Researcher: This site on a NERD domain-containing protein asks a binder to cover a proline-rich loop and the nonpolar side chains around it, while accommodating charged arginines on either side. The starting design is an 85-residue minibinder.

Target: MRGLKVLPSGRPGRGRLYVNLPDGQAVAWYDRQANRISVLADDHREAVLAVLRPYLSGTVSIGPPPVPTPAELRRLAMPPDADLAPNRPGETLLAELEHGTAGTRSRHRLRQDLTAQQRMGDAFDALEPDGWRTLHCVPLPGFGRIDHLVIGPAGIFCVRTVPGRRQRAVIGDLLLTVGRAEPRPDPRWIRGAAARATAVLAAKVTPALAVVDASRLETAPTVRDIRILQPPTATPDLLAAPTALKPPDVEALFAQARDARTWLPPAPPPPSRPTLGPPGSEARGPGRRPGKR

Starting binder: MEEVDELIRELEAYAAREDISPSARRAAEKLIAFLRLVREELGGRMVRFAERGYDGIDDYFLYLRHFGDSEKLNEVLDRLKRLFS

This is the structural model for those sequences.
């Protein structure tokens, strides 16, 4: 008799059997869900197997408790409502249409934007079997939202999607125009978003503009830093691009980026500032000198 | 992040001592490697894994207690368990 005792876990649903010495000290356990024996010391290995044998089935692994992996740490650190991976293309625009107060003309533009994001987002999601990972509607607090963050073998792309509305689209250095509509700051904005994403991920993020269903697309020759995408060619162009990231790097970046807390600014420092403002930082007090504006 | 860096330095000093057992030294080295992983992957942010029902860190710390068999390491592991709770 080896003196080892097999005791069930006290918690329902855990499915674990402990192997204890007569003094109550645990030396191993069997995890039914993983079909794995974890041993605290190798000198009990054979005795542990002997007492657990009646409970085992199939192929059982045995060894020290596993070291937590990087992916497990990140996944388990993320609350479920912080996970961006379930976001569908255009999800925030759909919520705006259902619950917002926009007028008729503004709602029409939101629907055009939604359709464009859905089309591009579906194209990006279709790259998943080829080692690509995409997040939709990624928040940048205080700056806006990234429509699609596309991570794959060719790098990281921060994408803004623009409906071309079967009109002529012209991409300038700072502004984009579609037909006769008001010029949009999308080229400037996506550069800023990519710079923020680069800082957050500590990896190069390329700004990209996806123009959906323009009848004609013209890009100024000075625009060389922004990747230009259109639905017919976006997928082939990304798949043909040179490899810059290995599959483990893609998975690590995706695990980092899918956690919405990754995009939050750093916590503010503890209060240690002086309670006194600079002299003269007081604006006018009430009733003093109100007219010099 | 400074807390994880401080613990790493404390454990490195402990592992360098000549008066500790080989198993205590190896357990300290394993714990250093784990803390470097936390620093690299989580930026040193302390996360309450216990709220998620994840027992894998507790299991690994229990293993390091047994393997290292060191009062000093047990003190460090107790501090870490509080940080991850």
């Amino acid at each position: 008799m080896r003196g080892l005792k097999v005791l069930p876990s006290g918690r329902p649903g855990r499915g674990r059997l402990y192997v204890n010495l007569p003094d109550g000290q645990a030396v191993a356990w069997y995890d039914r869900q993983a079909n794995r024996i974890s041993v605290l010391a190798d000198d009990h290995r054979e005795a542990v197997l002997a007492v657990l044998r009646p409970y085992l089935s199939g192929t059982v692994s045995i060894g020290p408790p596993p070291v937590p992996t990087p992916a497990e740490l990140r996944r388990l650190a993320m609350p479920p409502d912080a996970d961006l991976a379930p976001n569908r293309p255009g999800e925030t625009l759909l919520a705006e249409l259902e619950h917002g107060t926009a007028g008729t003309r503004s709602r029409h533009r939101l629907r055009q934007d939604l359709t464009a994001q859905q089309r591009m987002g579906d194209a990006f999601d279709a790259l998943e079997p080829d080692g690509w990972r995409t997040l939709h509607c990624v928040p940048l607090p205080g700056f806006g939202r990234i429509d699609h963050l596309v991570i794959g073998p060719a790098g990281i792309f921060c994408v803004r999607t623009v409906p071309g509305r079967r009109q002529r689209a012209v991409i300038g250095d700072l502004l984009l125009t579609v037909g006769r509509a008001e010029p949009r700051p999308d080229p400037r904005w996506i550069r800023g978003a990519a710079a923020r994403a680069t800082a957050v991920l500590a990896a190069k993020v390329t700004p990209a503009l996806a123009v959906v269903d323009a009848s004609r697309l013209e890009t100024a020759p000075t625009v060389r830093d922004i990747r230009i995408l259109q639905p017919p060619t976006a997928t082939p162009d990304l798949l043909a691009a040179p490899t810059a990231l290995k599959p483990p790097d893609v998975e690590a970046l995706f695990a980092q980026a899918r956690d919405a807390r990754t995009w939050l600014p750093p916590a503010p420092p503890p209060p240690s500032r002086p309670t006194l403002g600079p002299p003269g930082s007081e604006a006018r007090g009430p009733g003093r000198r109100p007219g010099k504006r | 992040m400074e807390e994880v860096d401080e613990l790493i330095r404390e454990l490195e000093a402990y592992a360098a001592r000549e008066d500790i057992s080989p198993s205590a030294r190896r357990a300290a080295e394993k714990l250093i490697a784990f803390l470097r992983l936390v620093r690299e992957e989580l930026g040193g942010r302390m996360v309450r894994f216990a709220e998620r029902g994840y027992d894998g860190i507790d299991d690994y710390f229990l293993y390091l207690r047994h393997f290292g068999d060191s009062e000093k390491l047990n003190e460090v592991l107790d501090r870490l368990k509080r940080l991850f709770s």

Modeller: The structures and binding effects here are computed, and would need confirming by experiment. Each mutant is built on and compared with the baseline, the best design so far.

Researcher: Binder loop residue R52 lies against target L76 and P79 and hydrogen-bonds to the M78 backbone. What does R52N do?

Modeller: It is predicted to be neutral, so the baseline stays. Asparagine bonds to the target's L76 backbone instead, perhaps compensating, while binder H66 loses its hydrogen bond to target Q25.

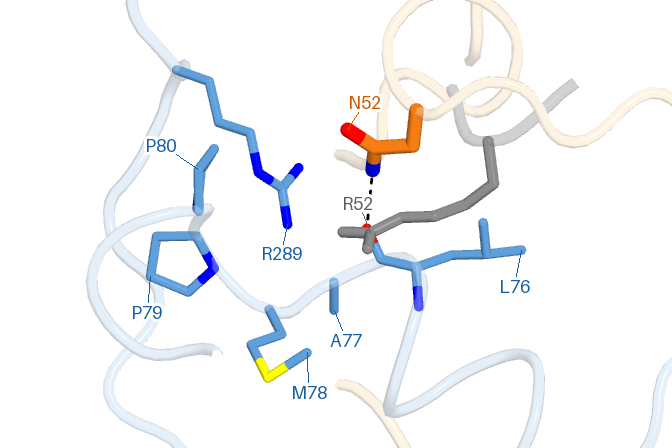
R52N near target L76, M78 and P79, with the old side chain gray, the new one orange and target residues blue. Only one of the repeated predictions is pictured each time, with dashes for its possible hydrogen bonds; the text goes by what most predictions agree on, which may be fewer bonds.

Researcher: In binder helix 3, D59 forms a salt bridge with target R16 and touches W29, L62 meets target W29 and L40, and Y63 covers target L40, P64 and P65. What about D59I, L62M and Y63F together?

Modeller: They are predicted to be strongly deleterious, and no reliable binding mode emerges. Losing the salt bridge could matter, but this mutant cannot separate the edits.

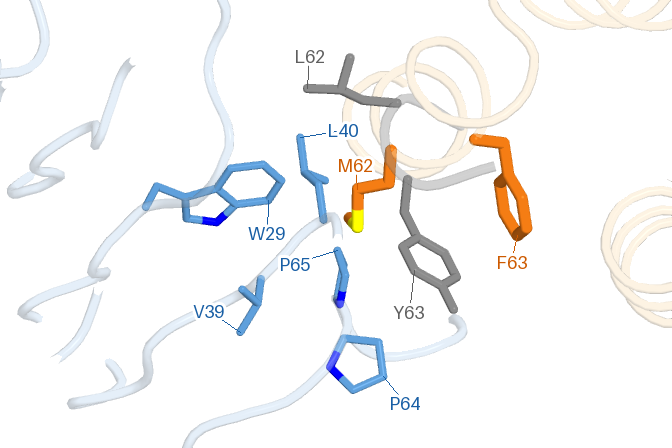
L62M and Y63F overlaid on the baseline pose, near target W29, L40, P64 and P65.

Researcher: And F67L, in the same helix, where phenylalanine makes no lasting target contact?

Modeller: That is predicted to be beneficial and becomes the baseline. Leucine makes no lasting contact either, but binder V38 now meets target L73, suggesting an indirect adjustment in packing.

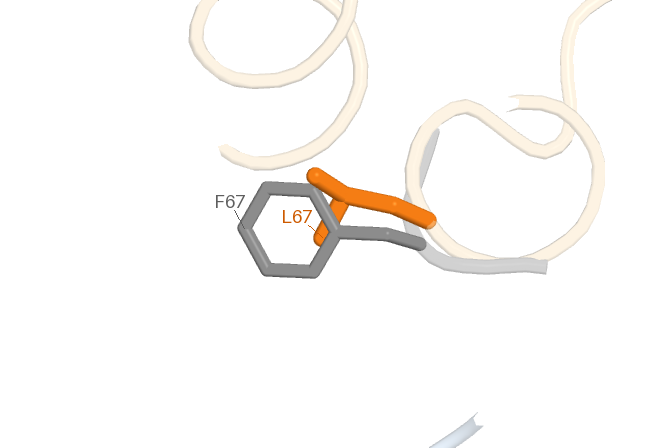
F67L, with no target residue close enough to show.

Researcher: F49E replaces a loop phenylalanine resting on target L76 and A77. How does it fare?

Modeller: It is predicted to destabilize the complex greatly, leaving the binder's placement uncertain. A carboxylate probably pays heavily for shedding water against these nonpolar side chains.

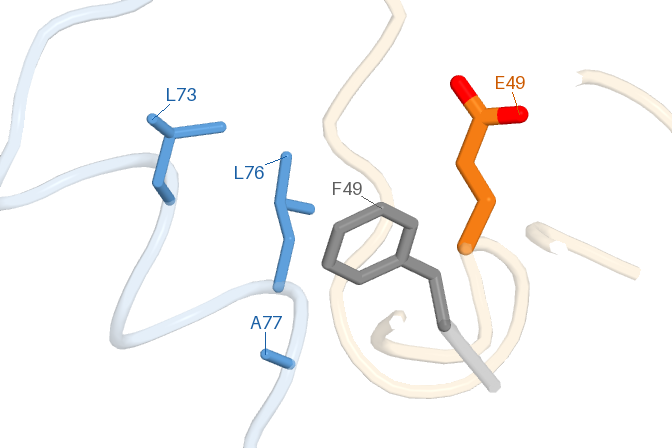
F49E overlaid on the baseline pose, near target L73, L76 and A77.

Researcher: Suppose F49A comes with V47K and Y60M. The loop valine touches target A77, and the helix 3 tyrosine lies on target V67 and P68.

Modeller: The combination is predicted to be strongly deleterious, with no dependable arrangement. Removing two rings and adding a charge may erode nonpolar packing, though no edit can be singled out.

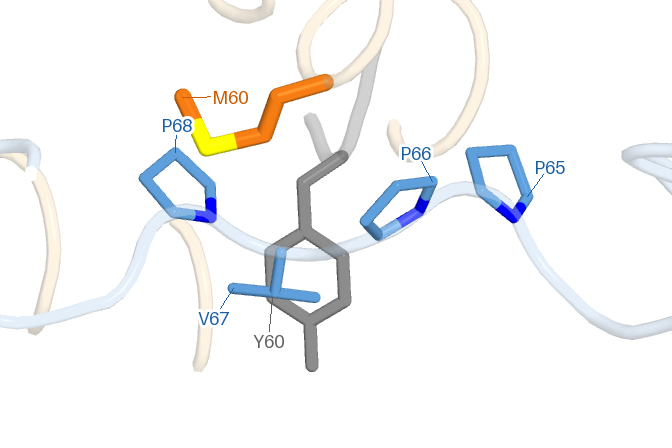
Y60M beside target P65, P66, V67 and P68.

Researcher: In binder helix 2, F34 touches target P68 and L73, and L37 also meets that leucine. Binder E41 touches target P70 and holds R74 through a salt bridge and a backbone hydrogen bond. What of F34D, L37H and E41D?

Modeller: A large destabilization is predicted, and the new contacts are unresolved. Polar replacements probably suit the nonpolar patch poorly, and the shorter aspartate may not reach the arginine.

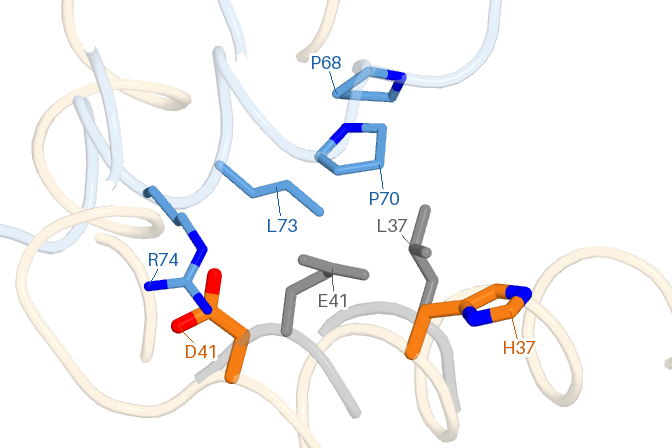
L37H and E41D overlaid on the baseline pose, near target P70, L73 and R74.

Researcher: E41K reverses the charge facing target R74, while Y60V and Y63F alter the rings along the target's proline-rich loop. What follows?

Modeller: This mutant is predicted to be strongly deleterious and cannot be placed reliably. Charge repulsion, a lost ring and a lost hydroxyl are all possible contributors.

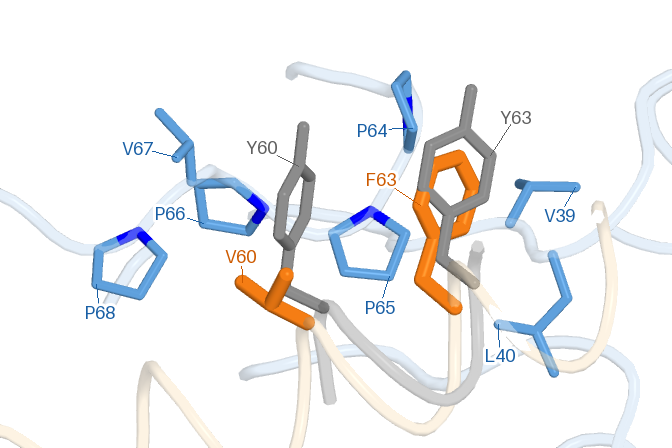
Y60V and Y63F overlaid on the baseline pose, near target L40 and P64 through P68.

Researcher: How about L37W, L62I and Y63W? The old residues touch, respectively, target L73, target W29 and L40, and target L40, P64 and P65.

Modeller: Together they are predicted to destabilize the complex severely. No trustworthy geometry results, but bulkier rings and altered branching may fit badly despite remaining hydrophobic.

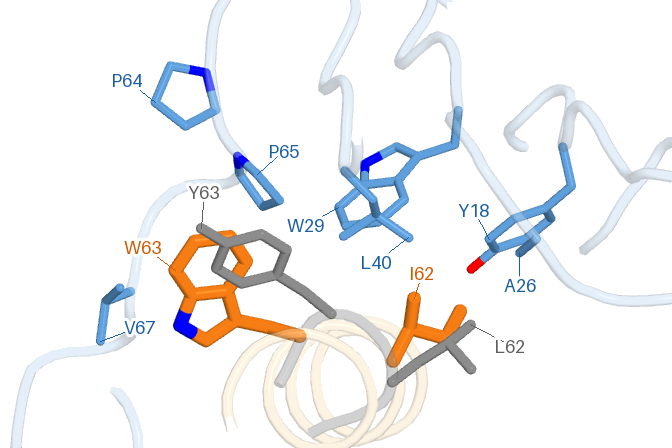
Y63W and L62I near target W29, L40, P64 and P65.

Researcher: In the baseline, binder D59 pairs with target R14 and R16 and touches W29. What does D59E do?

Modeller: It is predicted to be deleterious. Glutamate keeps the target R16 and W29 contacts and gains a hydrogen bond to Y18, but loses the R14 salt bridge. The shorter acid seems to position its charge better.

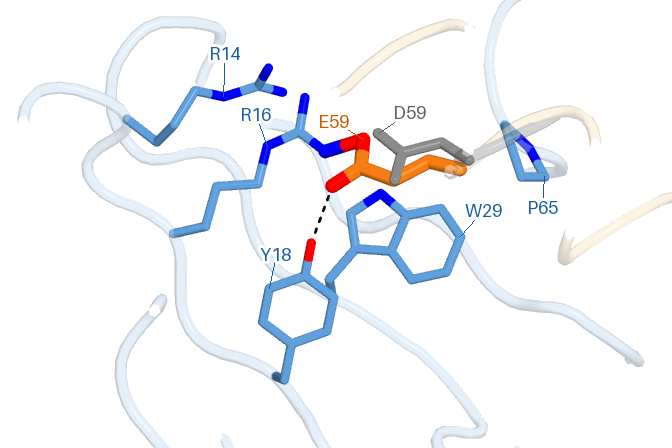
D59E among target R14, R16, Y18 and W29.

Researcher: Binder F49 rests on target L76 and A77, loop residue Y54 only grazes that leucine, and Y60 covers target V67 and P68. What happens with F49M, Y54R and Y60F?

Modeller: The set is predicted to be neutral and is not kept. Methionine and arginine both meet target L76, while phenylalanine preserves the V67 and P68 contacts. Binder I57 now reaches target P68, and binder R48 gains a backbone hydrogen bond with target M78. That arginine also approaches the like charge of target R258, while binder R45 parts from target R261. Gains and losses may cancel.

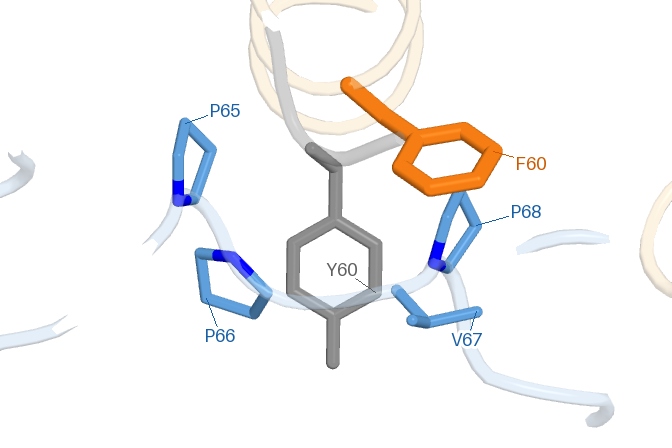
Y60F beside target P65, P66, V67 and P68.

Researcher: And D59I alone, replacing the aspartate that pairs with target R14 and R16?

Modeller: It is predicted to be strongly deleterious, with no well-defined complex, probably because isoleucine cannot pair with arginine. This edit could account for the earlier result with L62M and Y63F, although it does not show that those are harmless.

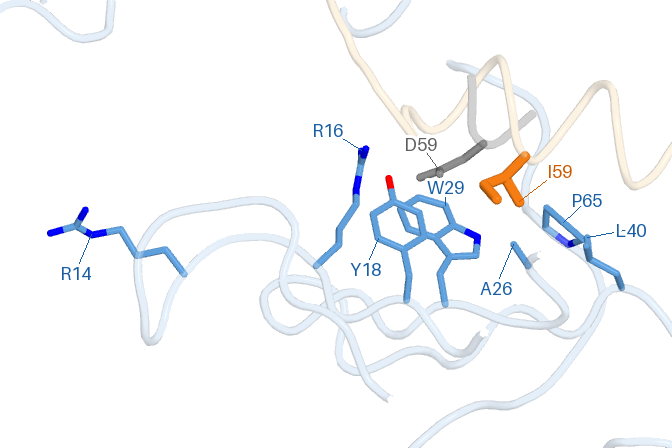
D59I near target R14, R16, Y18 and W29.

Researcher: In binder helix 2, L42 sits against target A77. How does L42I compare?

Modeller: It is predicted to stabilize the complex and joins F67L in the baseline. Isoleucine keeps the target A77 contact and adds R74, so its branching may fit this helical surface better.

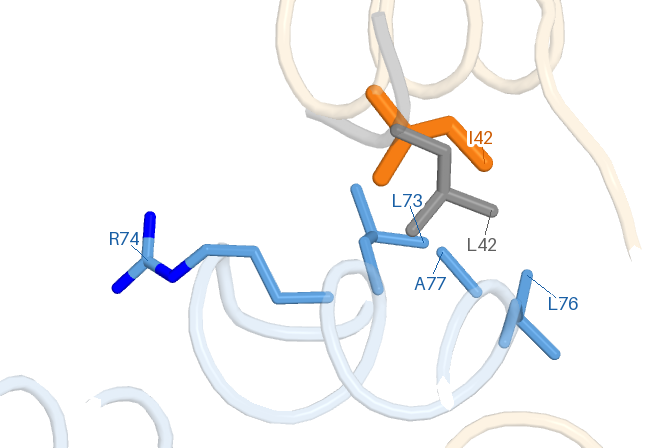
L42I beside target L73, R74, L76 and A77.

Researcher: What about R48Y, where the binder's loop arginine has no persistent target partner?

Modeller: The edit is predicted to be deleterious. Tyrosine merely brushes target L76, and the contacts do not explain the loss.

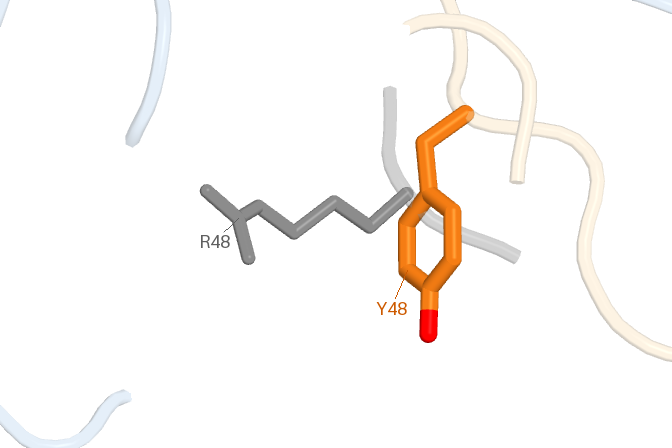
R48Y with the old binder overlaid on the new pose and no target residue close enough to show.

Researcher: Binder F34 touches target P68 and L73, E41 meets target P70 and pairs with R74, and Y60 now spans target P66 through P68. What do F34Y, E41D and Y60E give?

Modeller: A large destabilization is predicted, without a credible binding mode. Putting a charge against the proline-rich loop is a plausible cause, but the added hydroxyl and shortened acid could also contribute.

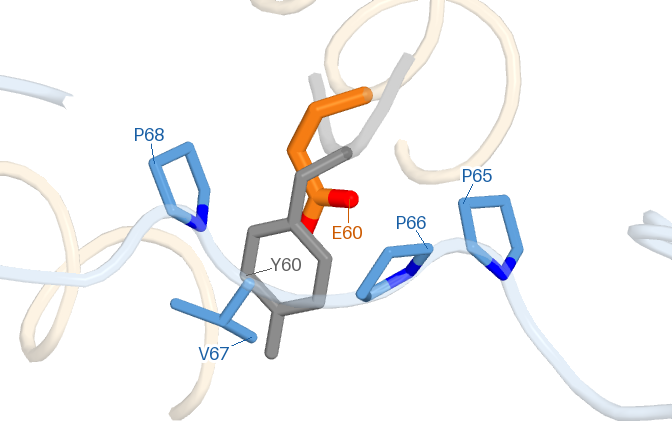
Y60E beside target P65, P66, V67 and P68.

Researcher: Consider M46A, F49Y and N74D. Binder F49 currently touches target L76 and P79, while binder M46 in the loop and N74 in helix 4 lack lasting target contacts.

Modeller: This mutant is predicted to be beneficial and becomes the baseline. Tyrosine keeps the target L76 contact, and the other two positions still have no steady partner. Binder R52 gains packing against target L76 and a hydrogen bond to the R75 backbone. The loop may settle better, but no single edit can be credited.

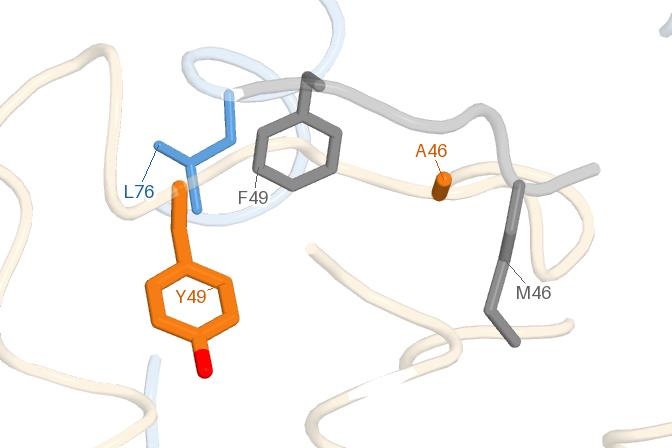
F49Y and M46A with target L76, the old binder overlaid on the new pose.

Researcher: Which design comes out best overall?

Modeller: The one carrying L42I, M46A, F49Y, F67L and N74D. It is predicted to form a far more stable complex than the starting binder, with a confidently modelled interface.

Final binder: MEEVDELIRELEAYAAREDISPSARRAAEKLIAFLRLVREEIGGRAVRYAERGYDGIDDYFLYLRHLGDSEKLDEVLDRLKRLFS

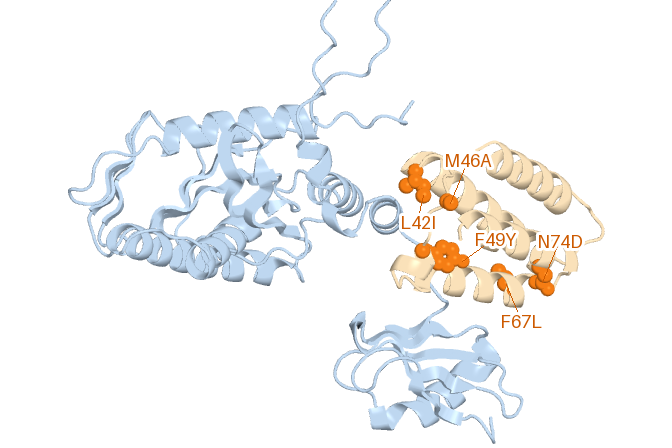
The final complex, with the target pale blue, the binder pale orange and the changed side chains as orange spheres.

Researcher: So what does this target want from a binder?

Modeller: The predictions favor a closely fitted nonpolar face flanked by acids. Binder F34, L37, V38 and I42 gather around target L73. The aromatic binder residues Y60 and Y63 cover the proline-rich loop, and binder L62 meets target W29 and L40. Over target L76, binder position 49 suits a sizeable uncharged side chain such as tyrosine or phenylalanine. Nearby, binder R52 supplies hydrogen bonds to the target backbone, though asparagine is tolerated.

At the edges, the predictions favor aspartate at binder position 59, facing target R16, and retain glutamate at 41, facing target R74. They argue against lengthening or removing the acid at 59, or placing one at 49. Charges at 34 or 60, tryptophans at 37 or 63, and a shortened or reversed charge at 41 also look risky, although that evidence comes only from combined edits.